An arginine on a loop of this target, a CoA-binding protein from a Betaproteobacteria bacterium, offers a long, positively charged side chain to anything that docks beside it. It sits between an aspartate and a proline, in a site that mixes charged and hydrophobic residues. We follow an 89-residue minibinder through a series of swaps against that surface. Nothing here rests on binding measurements: every structure and outcome is a prediction.

Target: MRTPTQMPTQLRLVPGQRIAVVGLSAKPDRPSYDVSRAMQRFGFEIVPVNPNFAGDDILGVRCVASVMDIVGAVDIVDCFRKSMDMPSVAREVVRMSPLPQVLWMQLGVASAEAREIAQATGIAVVEDQCIKIAYMNQQ

Starting binder: GGGEEDEENEKFRKHRRKFRRLERLMRRLAANRDNPRRFRRLLRRIRRLLRRIRREGGAHVQMVFFVIALRRNGLDPDDYYEDIYDPFE

Here is the predicted structure of the unmutated complex.
Amino acid sequence: MRTPTQMPTQLRLVPGQRIAVVGLSAKPDRPSYDVSRAMQRFGFEIVPVNPNFAGDDILGVRCVASVMDIVGAVDIVDCFRKSMDMPSVAREVVRMSPLPQVLWMQLGVASAEAREIAQATGIAVVEDQCIKIAYMNQQ
Amino acid sequence: GGGEEDEENEKFRKHRRKFRRLERLMRRLAANRDNPRRFRRLLRRIRRLLRRIRREGGAHVQMVFFVIALRRNGLDPDDYYEDIYDPFE
Repeated sequence: MRTPTQMPTQLRLVPGQRIAVVGLSAKPDRPSYDVSRAMQRFGFEIVPVNPNFAGDDILGVRCVASVMDIVGAVDIVDCFRKSMDMPSVAREVVRMSPLPQVLWMQLGVASAEAREIAQATGIAVVEDQCIKIAYMNQQ
Repeated sequence: GGGEEDEENEKFRKHRRKFRRLERLMRRLAANRDNPRRFRRLLRRIRRLLRRIRREGGAHVQMVFFVIALRRNGLDPDDYYEDIYDPFE
């Protein structure tokens, strides 16, 4: 279970923020799609990131292969990936320009190594939390 | 109420019997780590229940229930990542 007291105050989820969703599935019956669709309906901008679906539209937005392929600033990088893959993802995230405010690891996803990589550059980290639930609890 | 929060809480409450069944199967799974035949049989039953939870309660309920049940039984979500986020039909 996540530790709610570790979410920084400056990290409020605010409609209009741009979220890069790493590992977003194109299949509507998958949790990553369900969560991201909910965030889109709440007013967040979703950028799908998944090499398996690059070039396809997910939630009405062209999916890119890597966070490095995104045009424009991203506020949050939201990750549906195995915990063991998260250090590799974090190494890409810290090369983004500008840096996102947050690296968000979804429910069941947590990596001390990824957290350390991201935090060394000033990126805030959330581990093991569903972003949809977090936003709903914020209300 | 808070609208969407109240709706989500009601979804979880509506399916709590399925969660209790999942928890019982997960406890048995964890107790049979060293019996490959029983372990596989229990895992097949768990996967069938997860498909039912997804079908009746949606993907979000299925994800939340399964992660909670894994954690309560000392099982690593990474070992079950596909069953959480990319379940086979």

That arginine is the target's R30, and the binder's acidic tail lies against it. Binder helices 3 and 4 cover much of the remaining site. Each variant is built from and compared with the current lead, initially the starting design.

## Y85F

Swapping Y85F in binder helix 4 ranks far lower. The tyrosine rests against target P31 and F80 and hydrogen-bonds to the backbone of target L107. Phenylalanine keeps F80 and reaches target V109, but loses P31 and the hydrogen bond. The missing hydroxyl probably helps hold the ring in place.

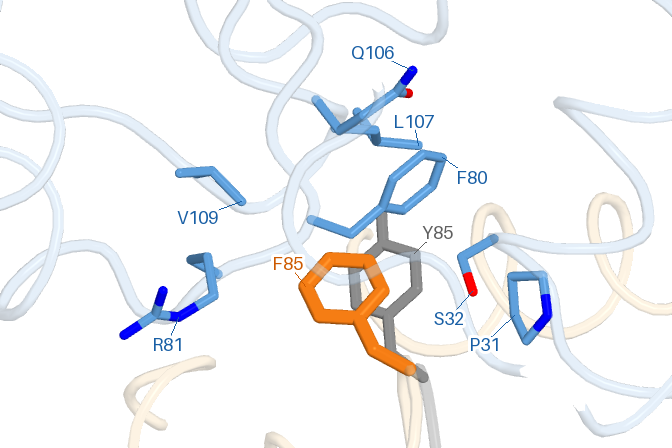
Y85F near target P31, F80 and L107, with the old side chain gray, the new one orange and target residues blue. In every panel, a dashed line is a polar contact in that particular model; only those that persist from model to model count as bonds in the text.

## A59V and E89L

With A59V in helix 3 and E89L at the tail's end, the variant ranks far lower. Alanine touches target R30 and P31, while valine keeps only P31. Leucine cannot replace the glutamate's salt bridge to R30, and binder P87 also lets go of that arginine. Either swap could be responsible.

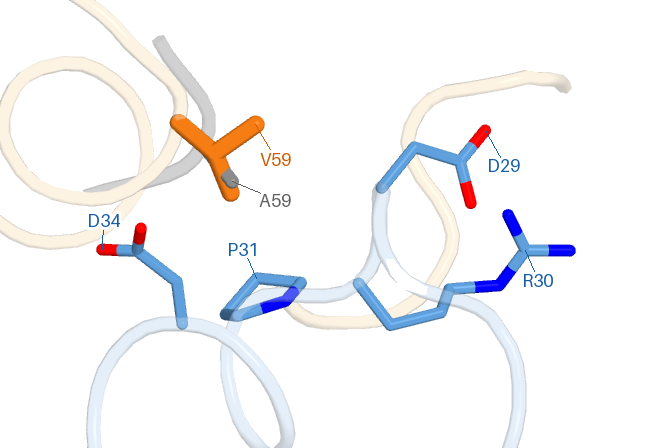
A59V beside target R30 and P31.

## D78E and E89D

Together, D78E in helix 4 and E89D in the tail rank higher, making this the current lead. The longer acid at 78 retains contact with target K82 and hydrogen bonds to target S83 and M84. The shorter acid at 89 still pairs with target R30, though it sits near the like-charged target D29.

Binder M63 also gains contact with target L107 and C130. The fit may be subtly better, but neither swap can be credited alone.

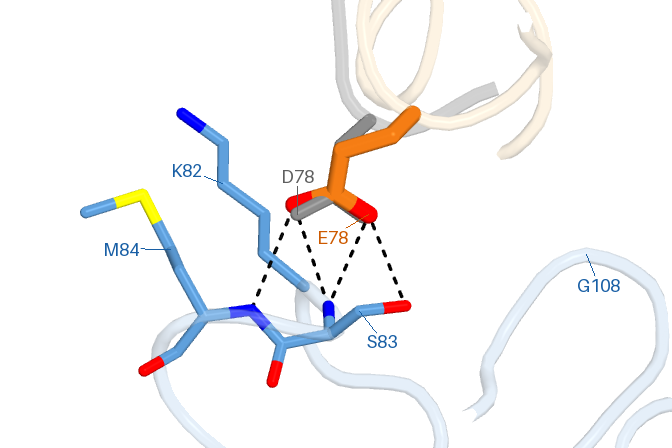
D78E beside target K82, S83 and M84.

## R54Y and Y81Q

This variant combines R54Y in helix 2 with Y81Q in helix 4 and ranks far lower. In the lead, R54 forms a salt bridge with target D29, while Y81 leans on target R81 and K82 and hydrogen-bonds to the backbone of target F80 and R81. With both the charge and that ring gone, the binder has no reliable predicted placement.

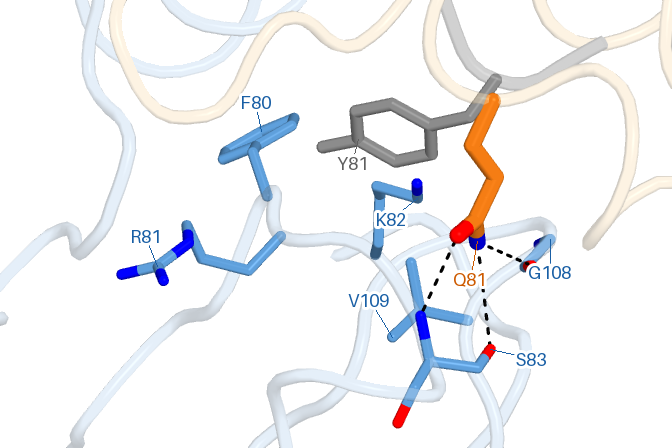
Y81Q among target F80, R81 and K82.

## Y85F and D89W

Pairing Y85F with D89W ranks far lower, and the binder shifts on the target. Tryptophan gives up the salt bridge to target R30 for contacts with target S25 and N52. Binder F85 holds no lasting contact, and binder H60 leaves target K132 and I133. Since Y85F was costly alone in the starting design, the tryptophan's share is unclear.

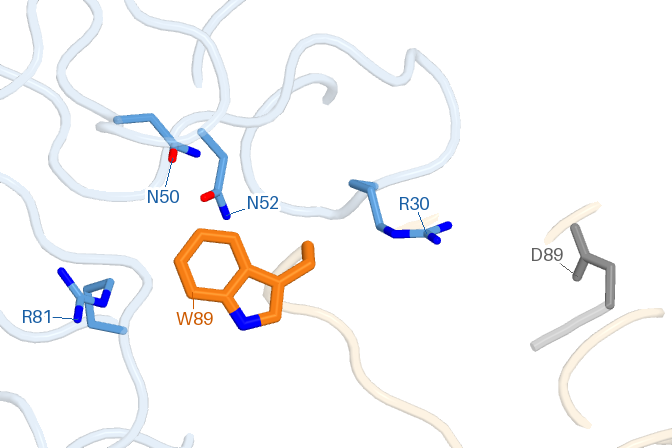
D89W near target R30 and N52, with the old binder laid onto the new pose.

## D86H

The tail swap D86H ranks lower. Aspartate forms a salt bridge with target R30, which the mostly neutral histidine only grazes. Binder P87 also loses its backbone hydrogen bond to R30, and binder R54 its pairing with target D29. The acid seems to steady this whole corner.

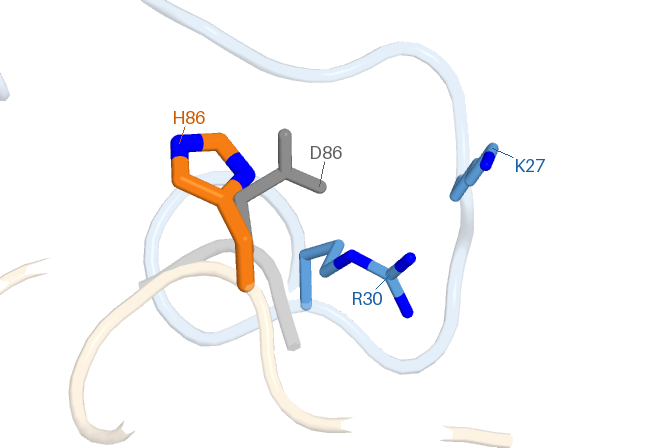
D86H near target K27 and R30.

## P77Y

Making the swap P77Y in helix 4 ranks far lower, leaving the binder's position uncertain. The proline only brushes target G108, so contacts do not explain the drop. Tyrosine may be too bulky, or proline may help shape the helix.

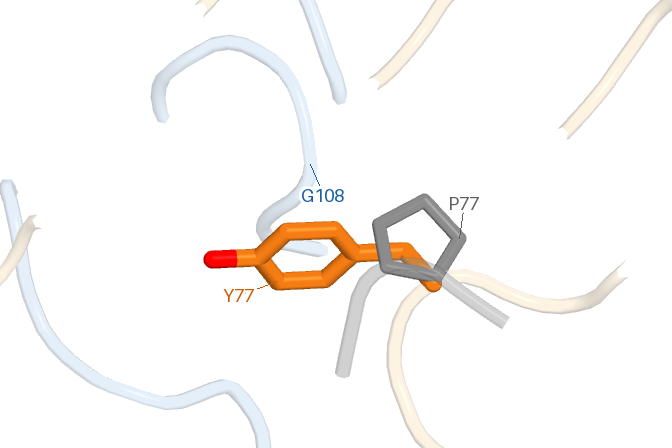
P77Y next to target G108.

## H60K and D86S

H60K in helix 3, combined with D86S, ranks far lower and yields no trustworthy docking arrangement. Histidine lies against target K132 and I133, so lysine would bring positive charge next to positive charge. Serine removes a salt bridge to target R30. Both are plausible costs.

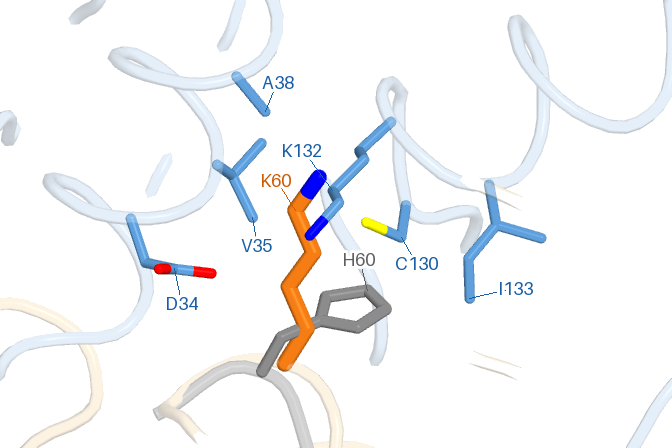
H60K near target K132 and I133, with the variant laid onto the earlier design's pose.

## H60Y and P87V

The variant carrying H60Y and the tail swap P87V ranks lower. Tyrosine stays against target K132 and I133 and adds a hydrogen bond from its backbone to target D34. Valine touches target R30 and P31 but lacks the backbone hydrogen bond that proline makes to R30. Contacts elsewhere are both gained and lost, so this is no verdict on either swap alone.

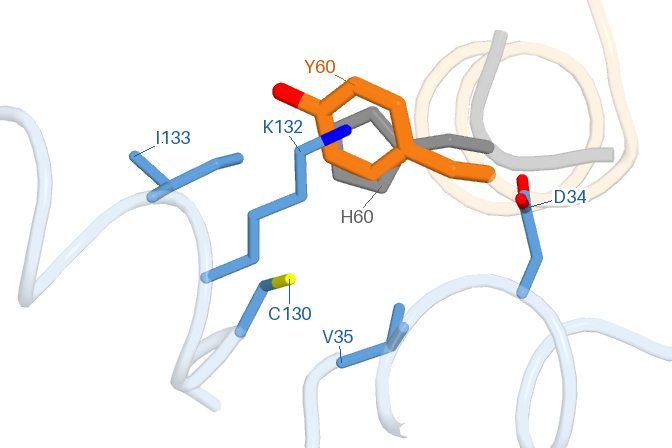
H60Y among target D34, K132 and I133.

## R71Y and E78Y

Two tyrosines, R71Y in helix 3 and E78Y, rank far lower, with no dependable placement. The first removes a salt bridge to target D128. The second puts a bulky ring where an acid hydrogen-bonds to target S83 and M84. Their effects cannot be separated here.

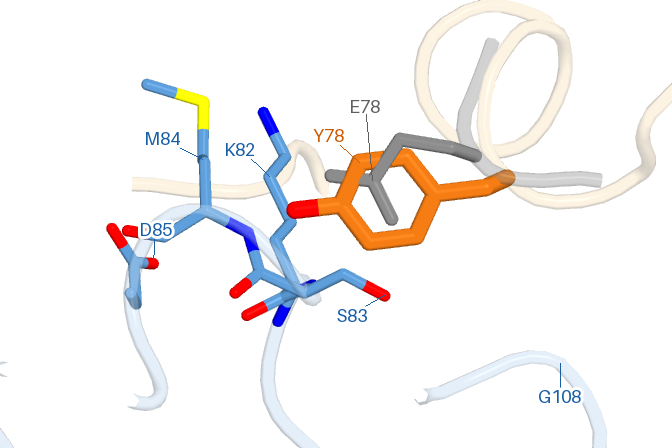
E78Y near target K82, S83 and M84, with the variant laid onto the earlier design's pose.

## R71N

On its own, R71N ranks far lower, and how the binder sits is again unresolved. Asparagine has neither arginine's reach nor its charge, suggesting that the salt bridge to target D128 is an important anchor.

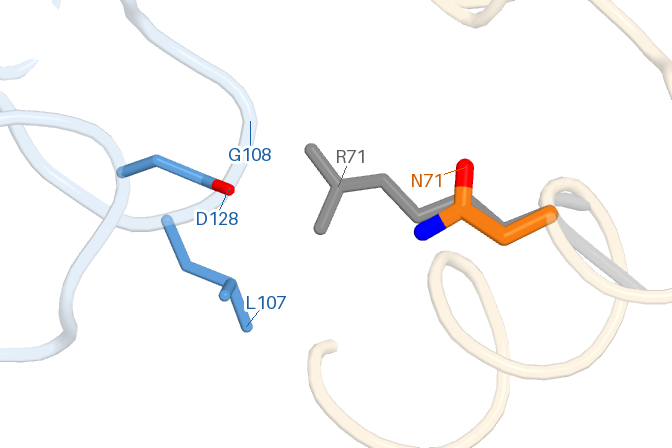
R71N near target L107 and D128, with the variant laid onto the earlier design's pose.

## R54G

R54G ranks lower. Glycine drops the salt bridge to target D29, and new hydrogen bonds from binder A59 and H60 to target D34 do not make up the difference. Arginine appears useful despite sitting near the like-charged target R30, although glycine may also loosen helix 2.

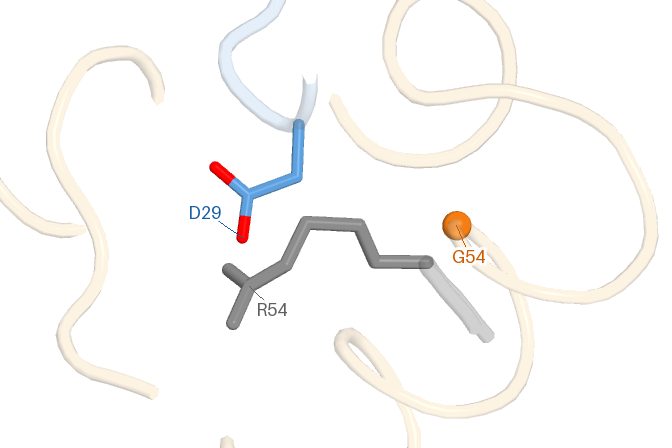
R54G beside target D29.

## E78M and Y85F

Combining E78M with Y85F ranks far lower and gives no convincing complex. Methionine lacks the carboxylate suited to target S83 and M84, and phenylalanine cannot hydrogen-bond to target L107 as tyrosine does. Y85F alone might explain the result.

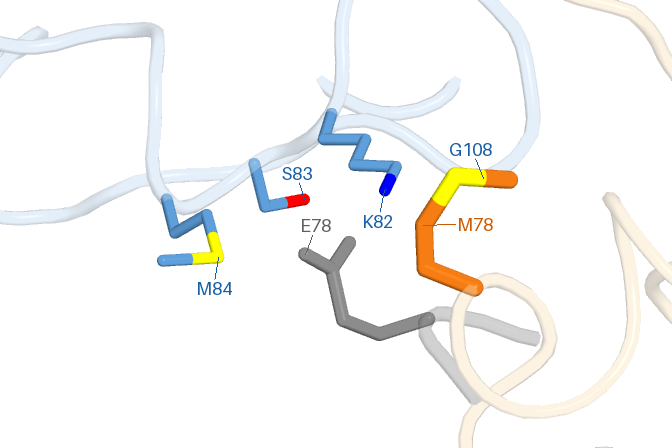
E78M near target K82, S83 and M84.

## Y85F and D89E

Y85F with D89E ranks far lower, and the docking is uncertain. Glutamate at 89 pairs with target R30 in the starting design, so suspicion falls mainly on the lost tyrosine hydroxyl and its bond to target L107.

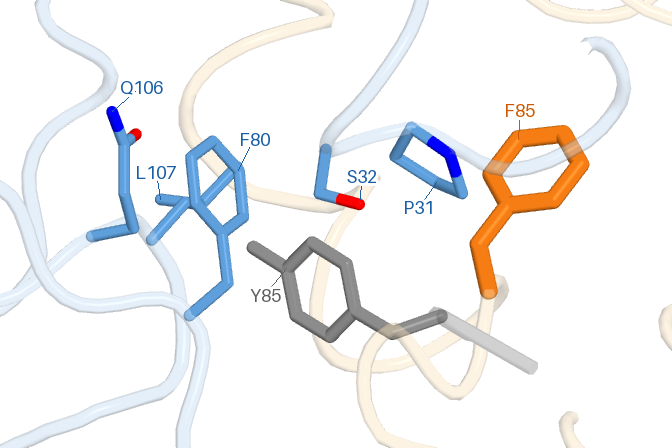
Y85F among target P31, F80 and L107.

## A59I

The single swap A59I ranks far lower, with no settled binding position. Alanine nestles against target R30 and P31, where a branched side chain probably lacks room. That reading also fits the earlier variant containing valine.

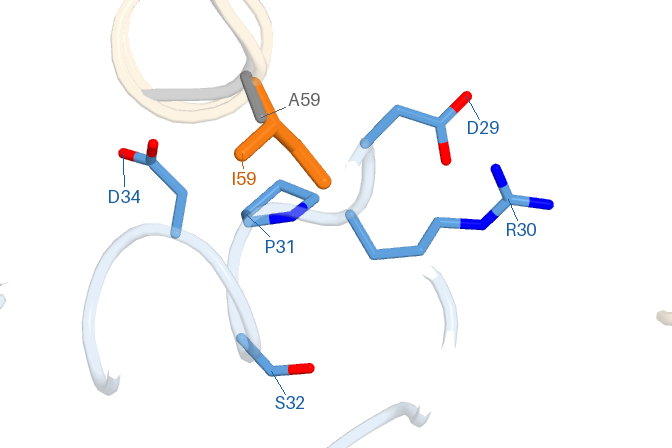
A59I near target R30 and P31, with the variant laid onto the earlier design's pose.

## H60F

H60F ranks higher and becomes the current lead. Phenylalanine keeps the histidine's contacts with target K132 and I133 and extends to target M136. A nonpolar ring plausibly suits these hydrophobic side chains and the lysine's hydrocarbon stem.

Elsewhere, binder Y81 gains contact with target F80 and V109. Binder E78 now touches target G108 but loses its hydrogen bonds to the backbone of target S83 and M84, so those appear dispensable.

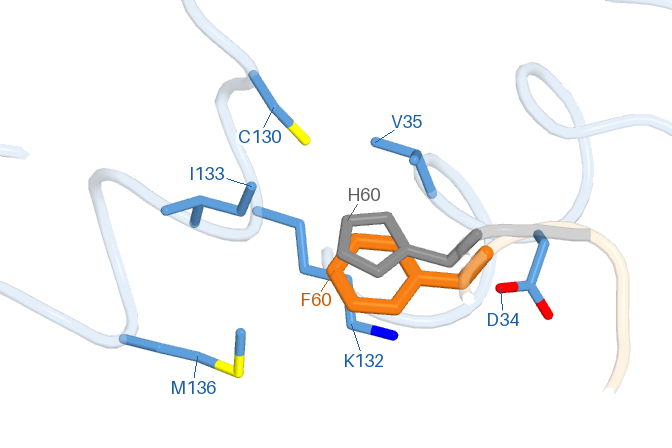
H60F among target K132, I133 and M136.

## What this target wants

The best design overall carries D78E, E89D and H60F. It ranks far higher than the start, and its interface is predicted with confidence.

Final binder: GGGEEDEENEKFRKHRRKFRRLERLMRRLAANRDNPRRFRRLLRRIRRLLRRIRREGGAFVQMVFFVIALRRNGLDPEDYYEDIYDPFD

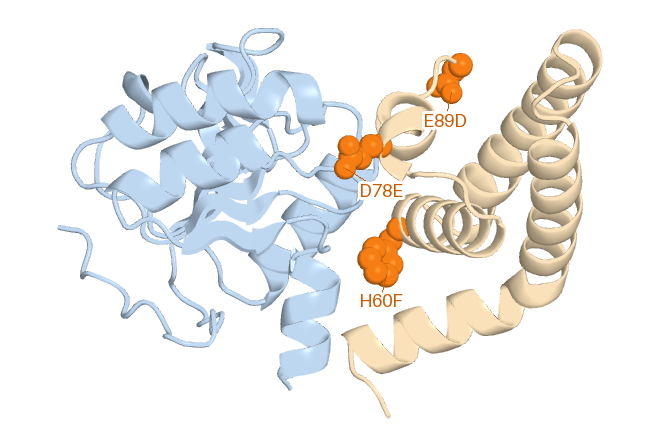
The whole final complex, with the target pale blue, the binder pale orange and side chains that differ from the start as orange spheres.

The predictions favor a nonpolar ring at binder position 60, against target K132, I133 and M136, and a small side chain at 59 beside target P31. They favor tyrosine at 85, able to hydrogen-bond to the backbone of target L107. Binder M63 and Y81 add packing nearby, though neither was tested alone.

Around that center, they favor complementary charges: acids at binder 86 and 89 for target R30, arginine at 54 for target D29, and arginine at 71 for target D128. Binder E4 and E8 pair with target K132, and binder E82 with target K82, but these remain untested. An acid at binder 78 suits target S83, although the evidence there comes only from paired swaps.

On these predictions, avoid bulk at binder 59 or in place of P77, avoid removing the hydroxyl at 85, and avoid trading the charges at 54, 71 and 86 for neutral side chains.